User: The target is the 2Fe-2S ferredoxin-type domain of Na(+)-translocating NADH-quinone reductase subunit F from Neisseria meningitidis serogroup B.

Target sequence: GDITIKVNGEKELTMPAGGKLLGALANEGIFIPSACGGGGSCGQCRVVVKSGGGDILPTELSHISKREAREGCRLSCQVNVKTDMDIEVPEEV

Starting nanobody, numbered sequentially: EVQLVESGGGLVQPGGSLRLSCAASGFYFMLYYMSWVRQAPGKGLEWIGRIDLDGGTNYNPSLKSLVTISRDNSKNTLYLQMNSLRAEDTATYYCARHRRRSDGDDLSALKYWGQGTTVTVSS

Co-folded model of the target and the binder:
């Protein structure tokens, strides 16, 4: 079924579940800084996930400190779109 | 509210070194590229360099040997280390937050600016 992503406390996006957050946001015109094209190797595609998004992955922990993880920092290329989410991203242009 | 507060400026002799700090608040610091920019008296803005989320840096080629930019995401702080300073390095130094990732010295990508800290290089 469809899920809802709340972005920066303002915008709600509705989309089918599936895929990675980085790509899902790009389909909606929201572009997160990335140097590695979504491969998870560069640590540049950071977002804050306030709810949803599942557990942080080992690939993310090489770039994200324990303190940053406690604040909800995730690599959007590693976050699965499965459930409703509340996220913070860099401001749109 | 986004706030950027520079500190560490002052009077320094030619050949000296200085470390500037920029304290950030009101936003998720670890999500944004940051830049340093300077403005000498009577001159335009000069981009110094930027730092990505993991500490990777890109510098203005004319200043690369003078400066090192670093960040501490756990302290929400951006740093500028300057060495071998000359009188021509006298300027107001600003930290600035990128709107989004920028690959160059495009000042239009810098949305929020601090008030600046003044560095005077003089004997």
């Amino acid at each position: 079924g469809d899920i809802t992503i709340k972005v920066n406390g303002e915008k709600e996006l509705t989309m089918p579940a599936g895929g990675k957050l980085l790509g899902a946001l790009a389909n909606e015109g929201i572009f997160i800084p990335s140097a590695c094209g979504g491969g998870g190797s560069c640590g540049q595609c950071r977002v804050v996930v306030k709810s949803g998004g599942g557990d942080i992955l080992p690939t993310e922990l090489s770039h994200i400190s324990k303190r940053e993880a406690r604040e909800g920092c995730r690599l959007s290329c590693q976050v699965n779109v499965k459930t409703d989410m509340d996220i913070e991203v860099p401001e749109e242009v | 509210e986004v706030q950027l507060v520079e500190s560490g400026g002052g009077l320094v002799q030619p050949g000296g070194s200085l470390r500037l700090s920029c304290a950030a608040s009101g936003f998720y610091f670890m999500l944004y590229y940051m830049s340093w920019v300077r403005q000498a008296p009577g001159k335009g803005l000069e981009w110094i360099g930027r730092i990505d989320l993991d500490g990777g840096t890109n510098y203005n080629p004319s200043l690369k040997s003078l400066v090192t930019i670093s960040r501490d995401n756990s302290k929400n702080t951006l740093y500028l280390q300057m060495n071998s300073l000359r009188a021509e390095d006298t300027a107001t130094y600003y930290c600035a937050r990128h709107r989004r990732r920028s690959d160059g010295d495009d000042l239009s990508a810098l949305k929020y600016w601090g008030q600046g800290t003044t560095v005077t290089v003089s004997s």

Reply: All structures and binding outcomes discussed here are computed predictions, not measurements.

User: What does M30L do in the binder's CDR1?

Reply: Met30 rests against the target's Cys73. Leucine is predicted to be tolerated, with no gain, so the starting design stays. The variant has no reliable modelled placement, which leaves its contacts unknown.

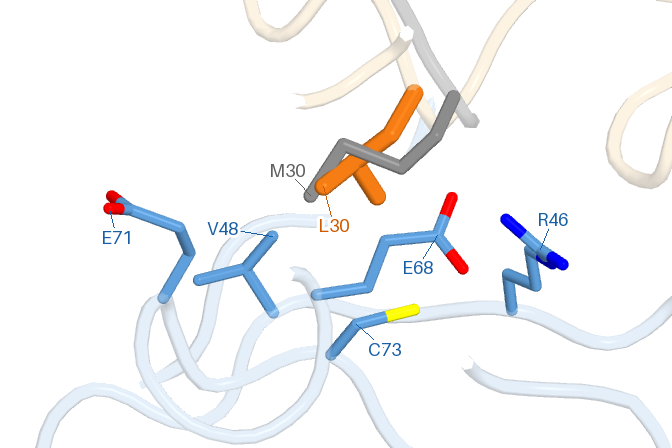
M30L is shown with the old side chain in gray, the new one in orange, and target residues including Val48 and Cys73 in blue. Throughout, dashed lines are the polar contacts of just the one model drawn; a bond that most other predictions lack is treated as absent in the text.

User: And M30F at the same position?

Reply: This again replaces the methionine on target Cys73. The variant is predicted to bind more tightly and becomes the best design so far. Phe30 keeps that contact and also reaches the target's Val48, Glu68 and Glu71. A broad ring probably covers the valine and the carbon stretches of the glutamates better than a slender chain can.

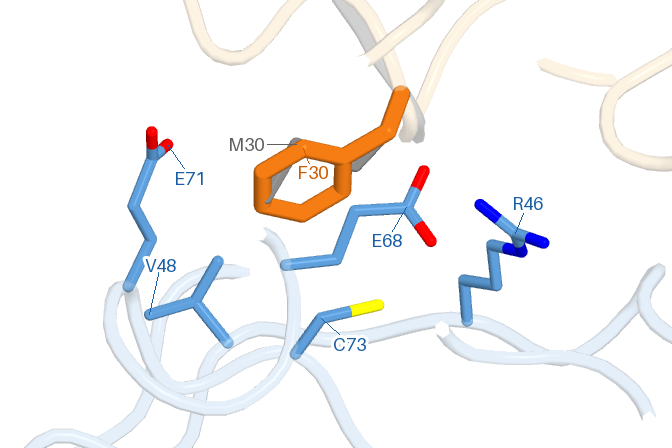
M30F is shown with target Val48, Glu68, Glu71 and Cys73.

User: How about L53H in CDR2?

Reply: Leu53 lies against target Gln44 and Arg46, and its backbone hydrogen-bonds to Gln44. Histidine is predicted to be severely damaging, so leucine stays. No dependable structure emerges, but a polar ring may be a poor replacement for nonpolar packing here.

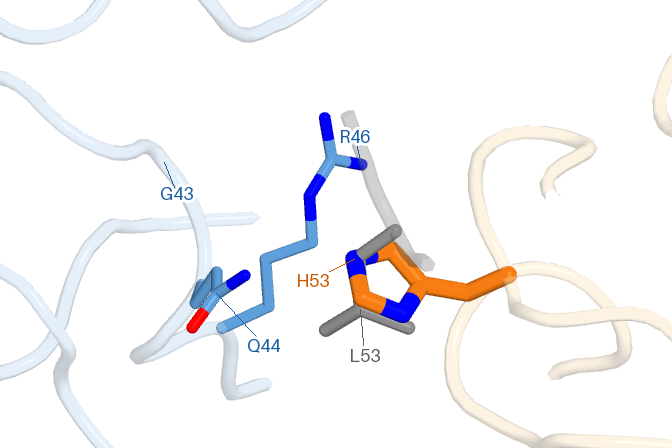
L53H appears beside target Gly43, Gln44 and Arg46.

User: What if F30V, L53I and H98L come together?

Reply: Phe30 covers the target patch around Val48 and Cys73, Leu53 meets target Gln44 and Arg46, and His98 in CDR3 has no lasting target contact. This variant is predicted to bind far more weakly and is dropped. It cannot be placed with confidence. Losing the ring at 30 may contribute, but the three effects cannot be separated.

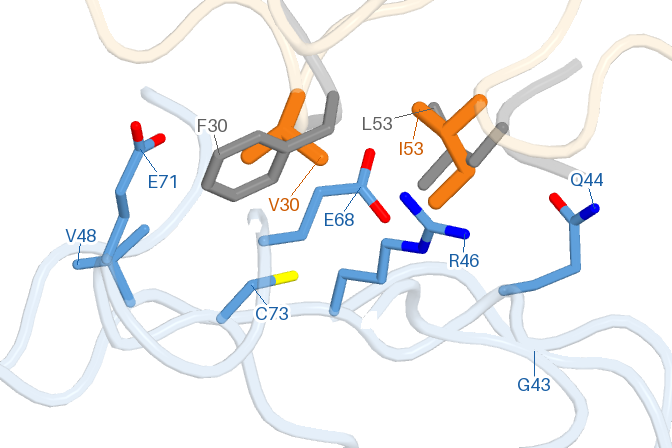
F30V and L53I are shown with target residues including Gln44, Arg46, Val48 and Cys73.

User: What happens with D54H?

Reply: In the best design so far, Asp54 of CDR2 touches target Gly43 and hydrogen-bonds to target His63. The substitution is expected to hurt and is not kept. Histidine's contacts are uncertain, though a small, negative side chain plausibly fits better near the target's positive Arg46.

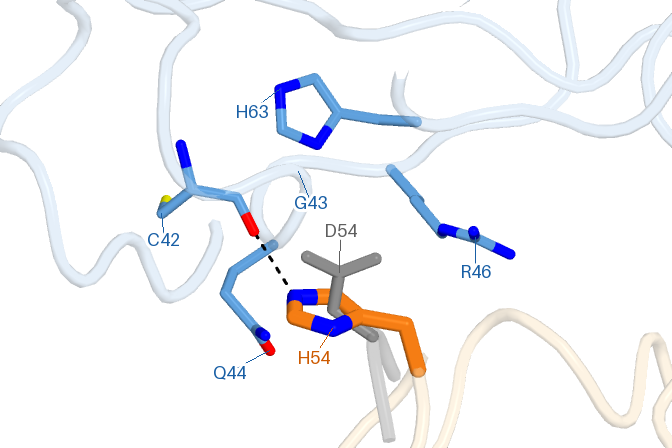
D54H is drawn with target Gly43, Gln44, Arg46 and His63.

User: How does the combination F30M, D52Q and R101V fare?

Reply: Phe30 sits on its usual patch, and Asp52 in CDR2 hydrogen-bonds to target Gln44. Arg101 in CDR3 leans on target Pro33 and hydrogen-bonds to the backbones of Pro33 and Gln44. The variant is predicted to bind slightly more weakly and is set aside.

Met30 reaches only target Glu68 and Cys73, Gln52 just grazes Gln44, and Val101 lies against target Pro33 and Pro90. Binder Asp54 switches its hydrogen bond from His63 to Gln44, and binder Ser74 loses a backbone hydrogen bond to target Arg67. The new proline packing may offset some of the losses.

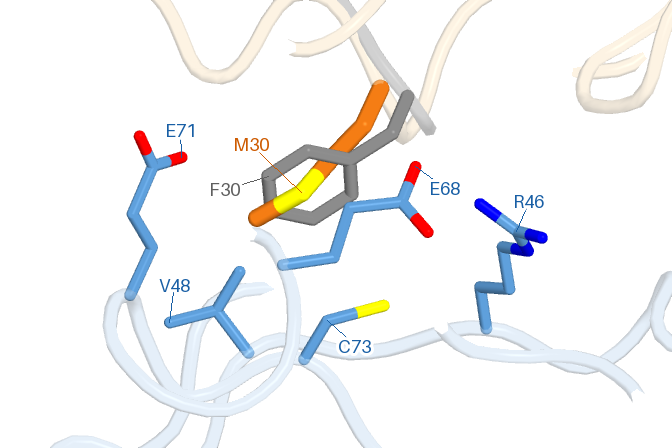
F30M is shown among target Val48, Glu68, Glu71 and Cys73.

User: What about Y28M in CDR1?

Reply: Tyr28 lies against target Val48 and Glu88. Methionine is expected to hurt badly, so tyrosine remains. With no trustworthy structure for the variant, it is only an inference that this surface needs the broad, rigid ring.

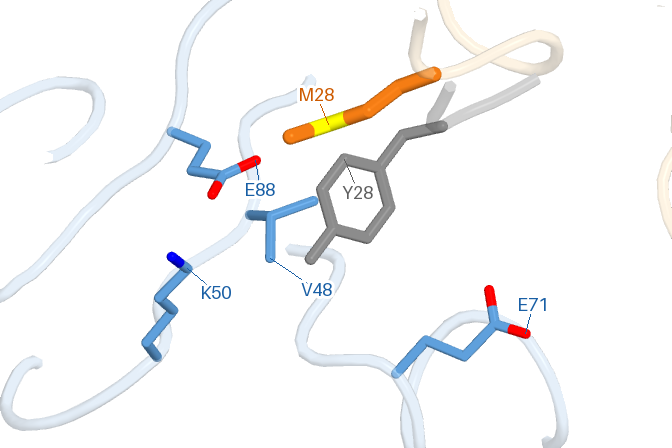
Y28M appears with target Val48, Lys50, Glu71 and Glu88.

User: And R101L by itself?

Reply: Arg101 touches target Pro33 and bonds to the backbone there and at Gln44. Leucine is predicted to be tolerated, leaving the best design so far unchanged. Leu101 contacts target Glu92 instead. The binder gains hydrogen bonds from the Leu53 backbone to target Arg46 and from Asp54 to target Gly43 and Gln44, while losing those to His63 and Arg67. These exchanges may roughly cancel.

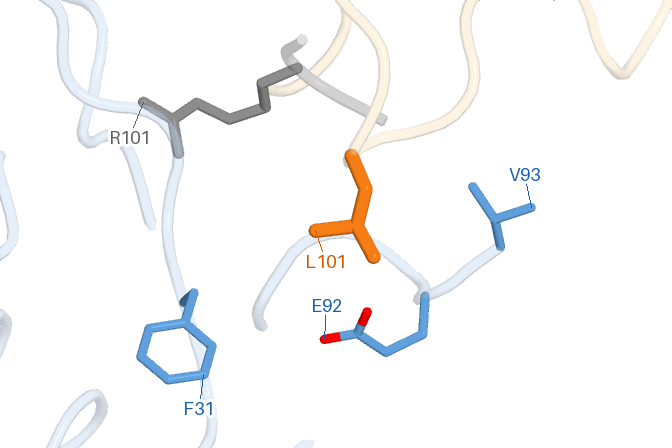
R101L is shown near target Phe31, Glu92 and Val93, with the old binder laid onto the new pose.

User: What if R101L comes with Y33Q and D103K?

Reply: Arg101 makes the same backbone bonds, Tyr33 in CDR1 only brushes target Gln44, and Asp103 in CDR3 has no persistent target contact. Together the substitutions are predicted to be advantageous, and all three carry forward.

Leu101 now nestles against target Pro33 and Pro90, while neither Gln33 nor Lys103 of the binder holds a steady contact. Binder Leu31 picks up target Glu88 and binder Arg99 picks up Glu92, although hydrogen bonds to the target's Glu91 backbone and His63 disappear. Leucine suits nonpolar proline rings, and swapping aspartate for lysine may suit this acidic region, but no single substitution can take the credit.

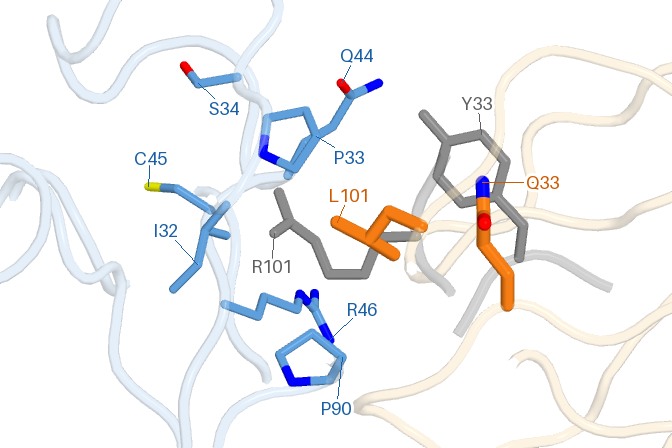
R101L and Y33Q are drawn with target residues including Pro33, Gln44 and Pro90.

User: What does G104Y do in CDR3?

Reply: Gly104 makes no regular contact with the target. Tyrosine is predicted to be damaging, so glycine stays. Tyr104 finds no steady partner either. Binder Tyr32 and Lys111 gain contacts with target Glu91, while those just acquired with Glu88 and Glu92 are lost. The contacts do not clearly explain the result; the loop may need glycine's flexibility.

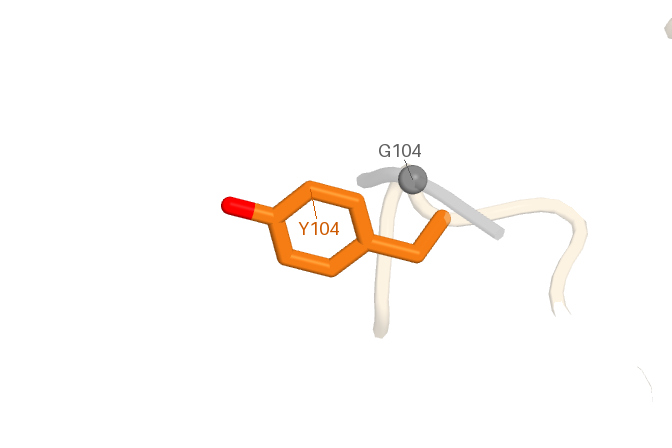
G104Y is shown with no target residue close enough to draw.

User: How about F30V, L53I and L101R together?

Reply: Phe30 covers its patch, Leu53 now touches only target Arg46, and Leu101 meets the two target prolines. The variant is predicted to bind more weakly and is not adopted. Val30 loses target Val48 and Glu71. Ile53 touches target Gln44 and Arg46, its backbone bonding to the latter, and Arg101 trades target Pro90 for a hydrogen bond to Gln44. Lost packing may outweigh the added hydrogen bonds.

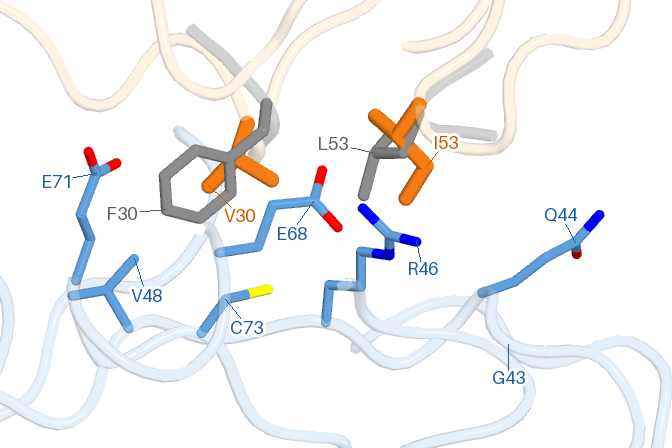
F30V and L53I appear with target Gln44, Arg46, Val48, Glu68, Glu71 and Cys73.

User: What about L53F?

Reply: Leu53 rests on target Arg46. Phenylalanine is expected to help, making this the best design so far. Phe53 spans target Gln44 and Arg46, and the binder's Leu101 gains a backbone hydrogen bond to target Glu91. A flat, nonpolar face probably lies well along these long side chains, which would also fit the poor prediction for the more polar histidine.

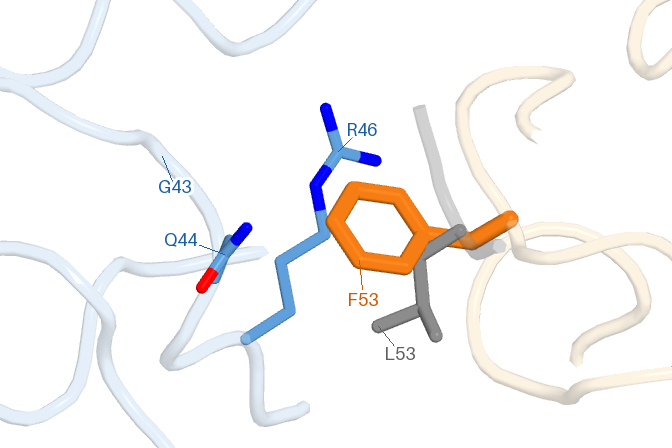
L53F is drawn beside target Gly43, Gln44 and Arg46.

User: And F30V alone?

Reply: Phe30 still contacts target Val48, Glu68, Glu71 and Cys73. Valine is predicted to be highly damaging and is rejected. This variant has no reliable placement, but valine's reduced reach in the earlier combination suggests it is too short to cover the patch.

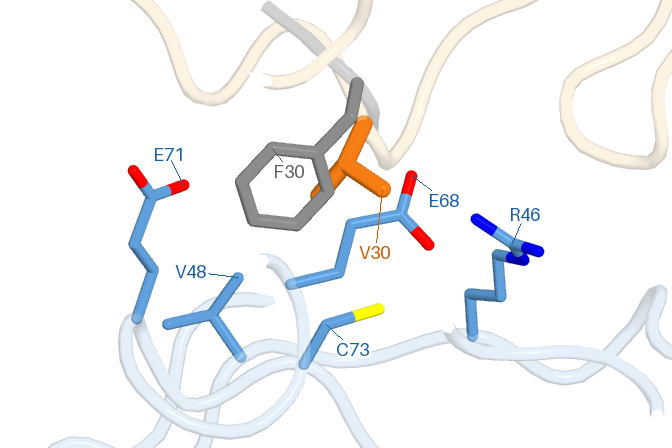
F30V is shown with target Val48, Glu68, Glu71 and Cys73.

User: What comes of L31R, F53W and L101E?

Reply: Leu31 in CDR1 sits among target Arg46, Val47, Glu88, Val89 and Pro90. Phe53 lies on target Gln44 and Arg46, and Leu101 on target Pro33 and Glu91. The variant is predicted to bind much more weakly and is discarded. Its contacts cannot be established. Charges replacing two packed leucines could be costly, as could tryptophan's bulk, but none is tested alone.

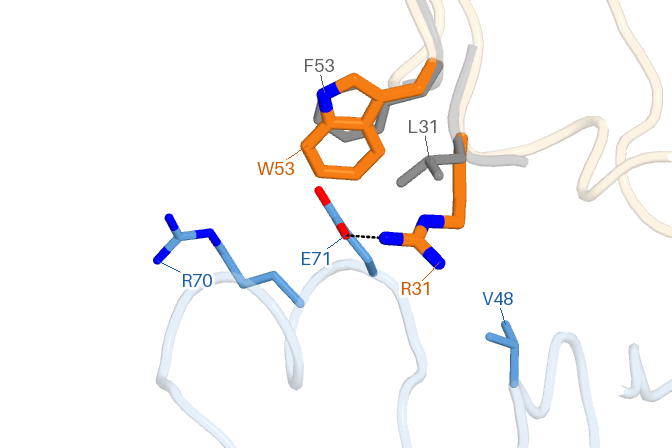
L31R and F53W are shown with target Val48, Arg70 and Glu71, the old binder laid onto the new pose.

User: Which design is best overall?

Reply: It carries M30F, Y33Q, L53F, R101L and D103K. It is predicted to bind far more tightly than the start, with moderate confidence in the modelled interface.

Its sequence: EVQLVESGGGLVQPGGSLRLSCAASGFYFFLYQMSWVRQAPGKGLEWIGRIDFDGGTNYNPSLKSLVTISRDNSKNTLYLQMNSLRAEDTATYYCARHRRLSKGDDLSALKYWGQGTTVTVSS

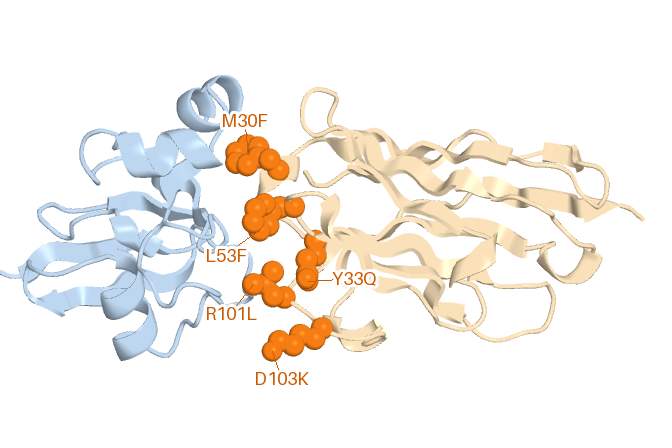
The whole final complex shows the target in pale blue and the binder in pale orange, with side chains that differ from the start as orange spheres.

User: So what does this target want from a binder?

Reply: The predictions favor aromatic side chains at three binder positions: Tyr28 against target Val48, Lys50 and Glu88, Phe30 across Val48, Glu68, Glu71 and Cys73, and Phe53 along Gln44 and Arg46. Single substitutions support each choice.

Binder Leu31 and Tyr32 add packing around target Pro90, Tyr32 hydrogen-bonds to Glu88, and Arg99 forms a salt bridge with target Glu92, though none is varied alone. Leu101 meets target Pro33 and Glu91, but is favored over arginine only in combination.

The predictions argue against methionine at 28, valine at 30, histidine at 53 or 54, and tyrosine in place of Gly104. More tentatively, they disfavor combining charges at 31 and 101 with tryptophan at 53.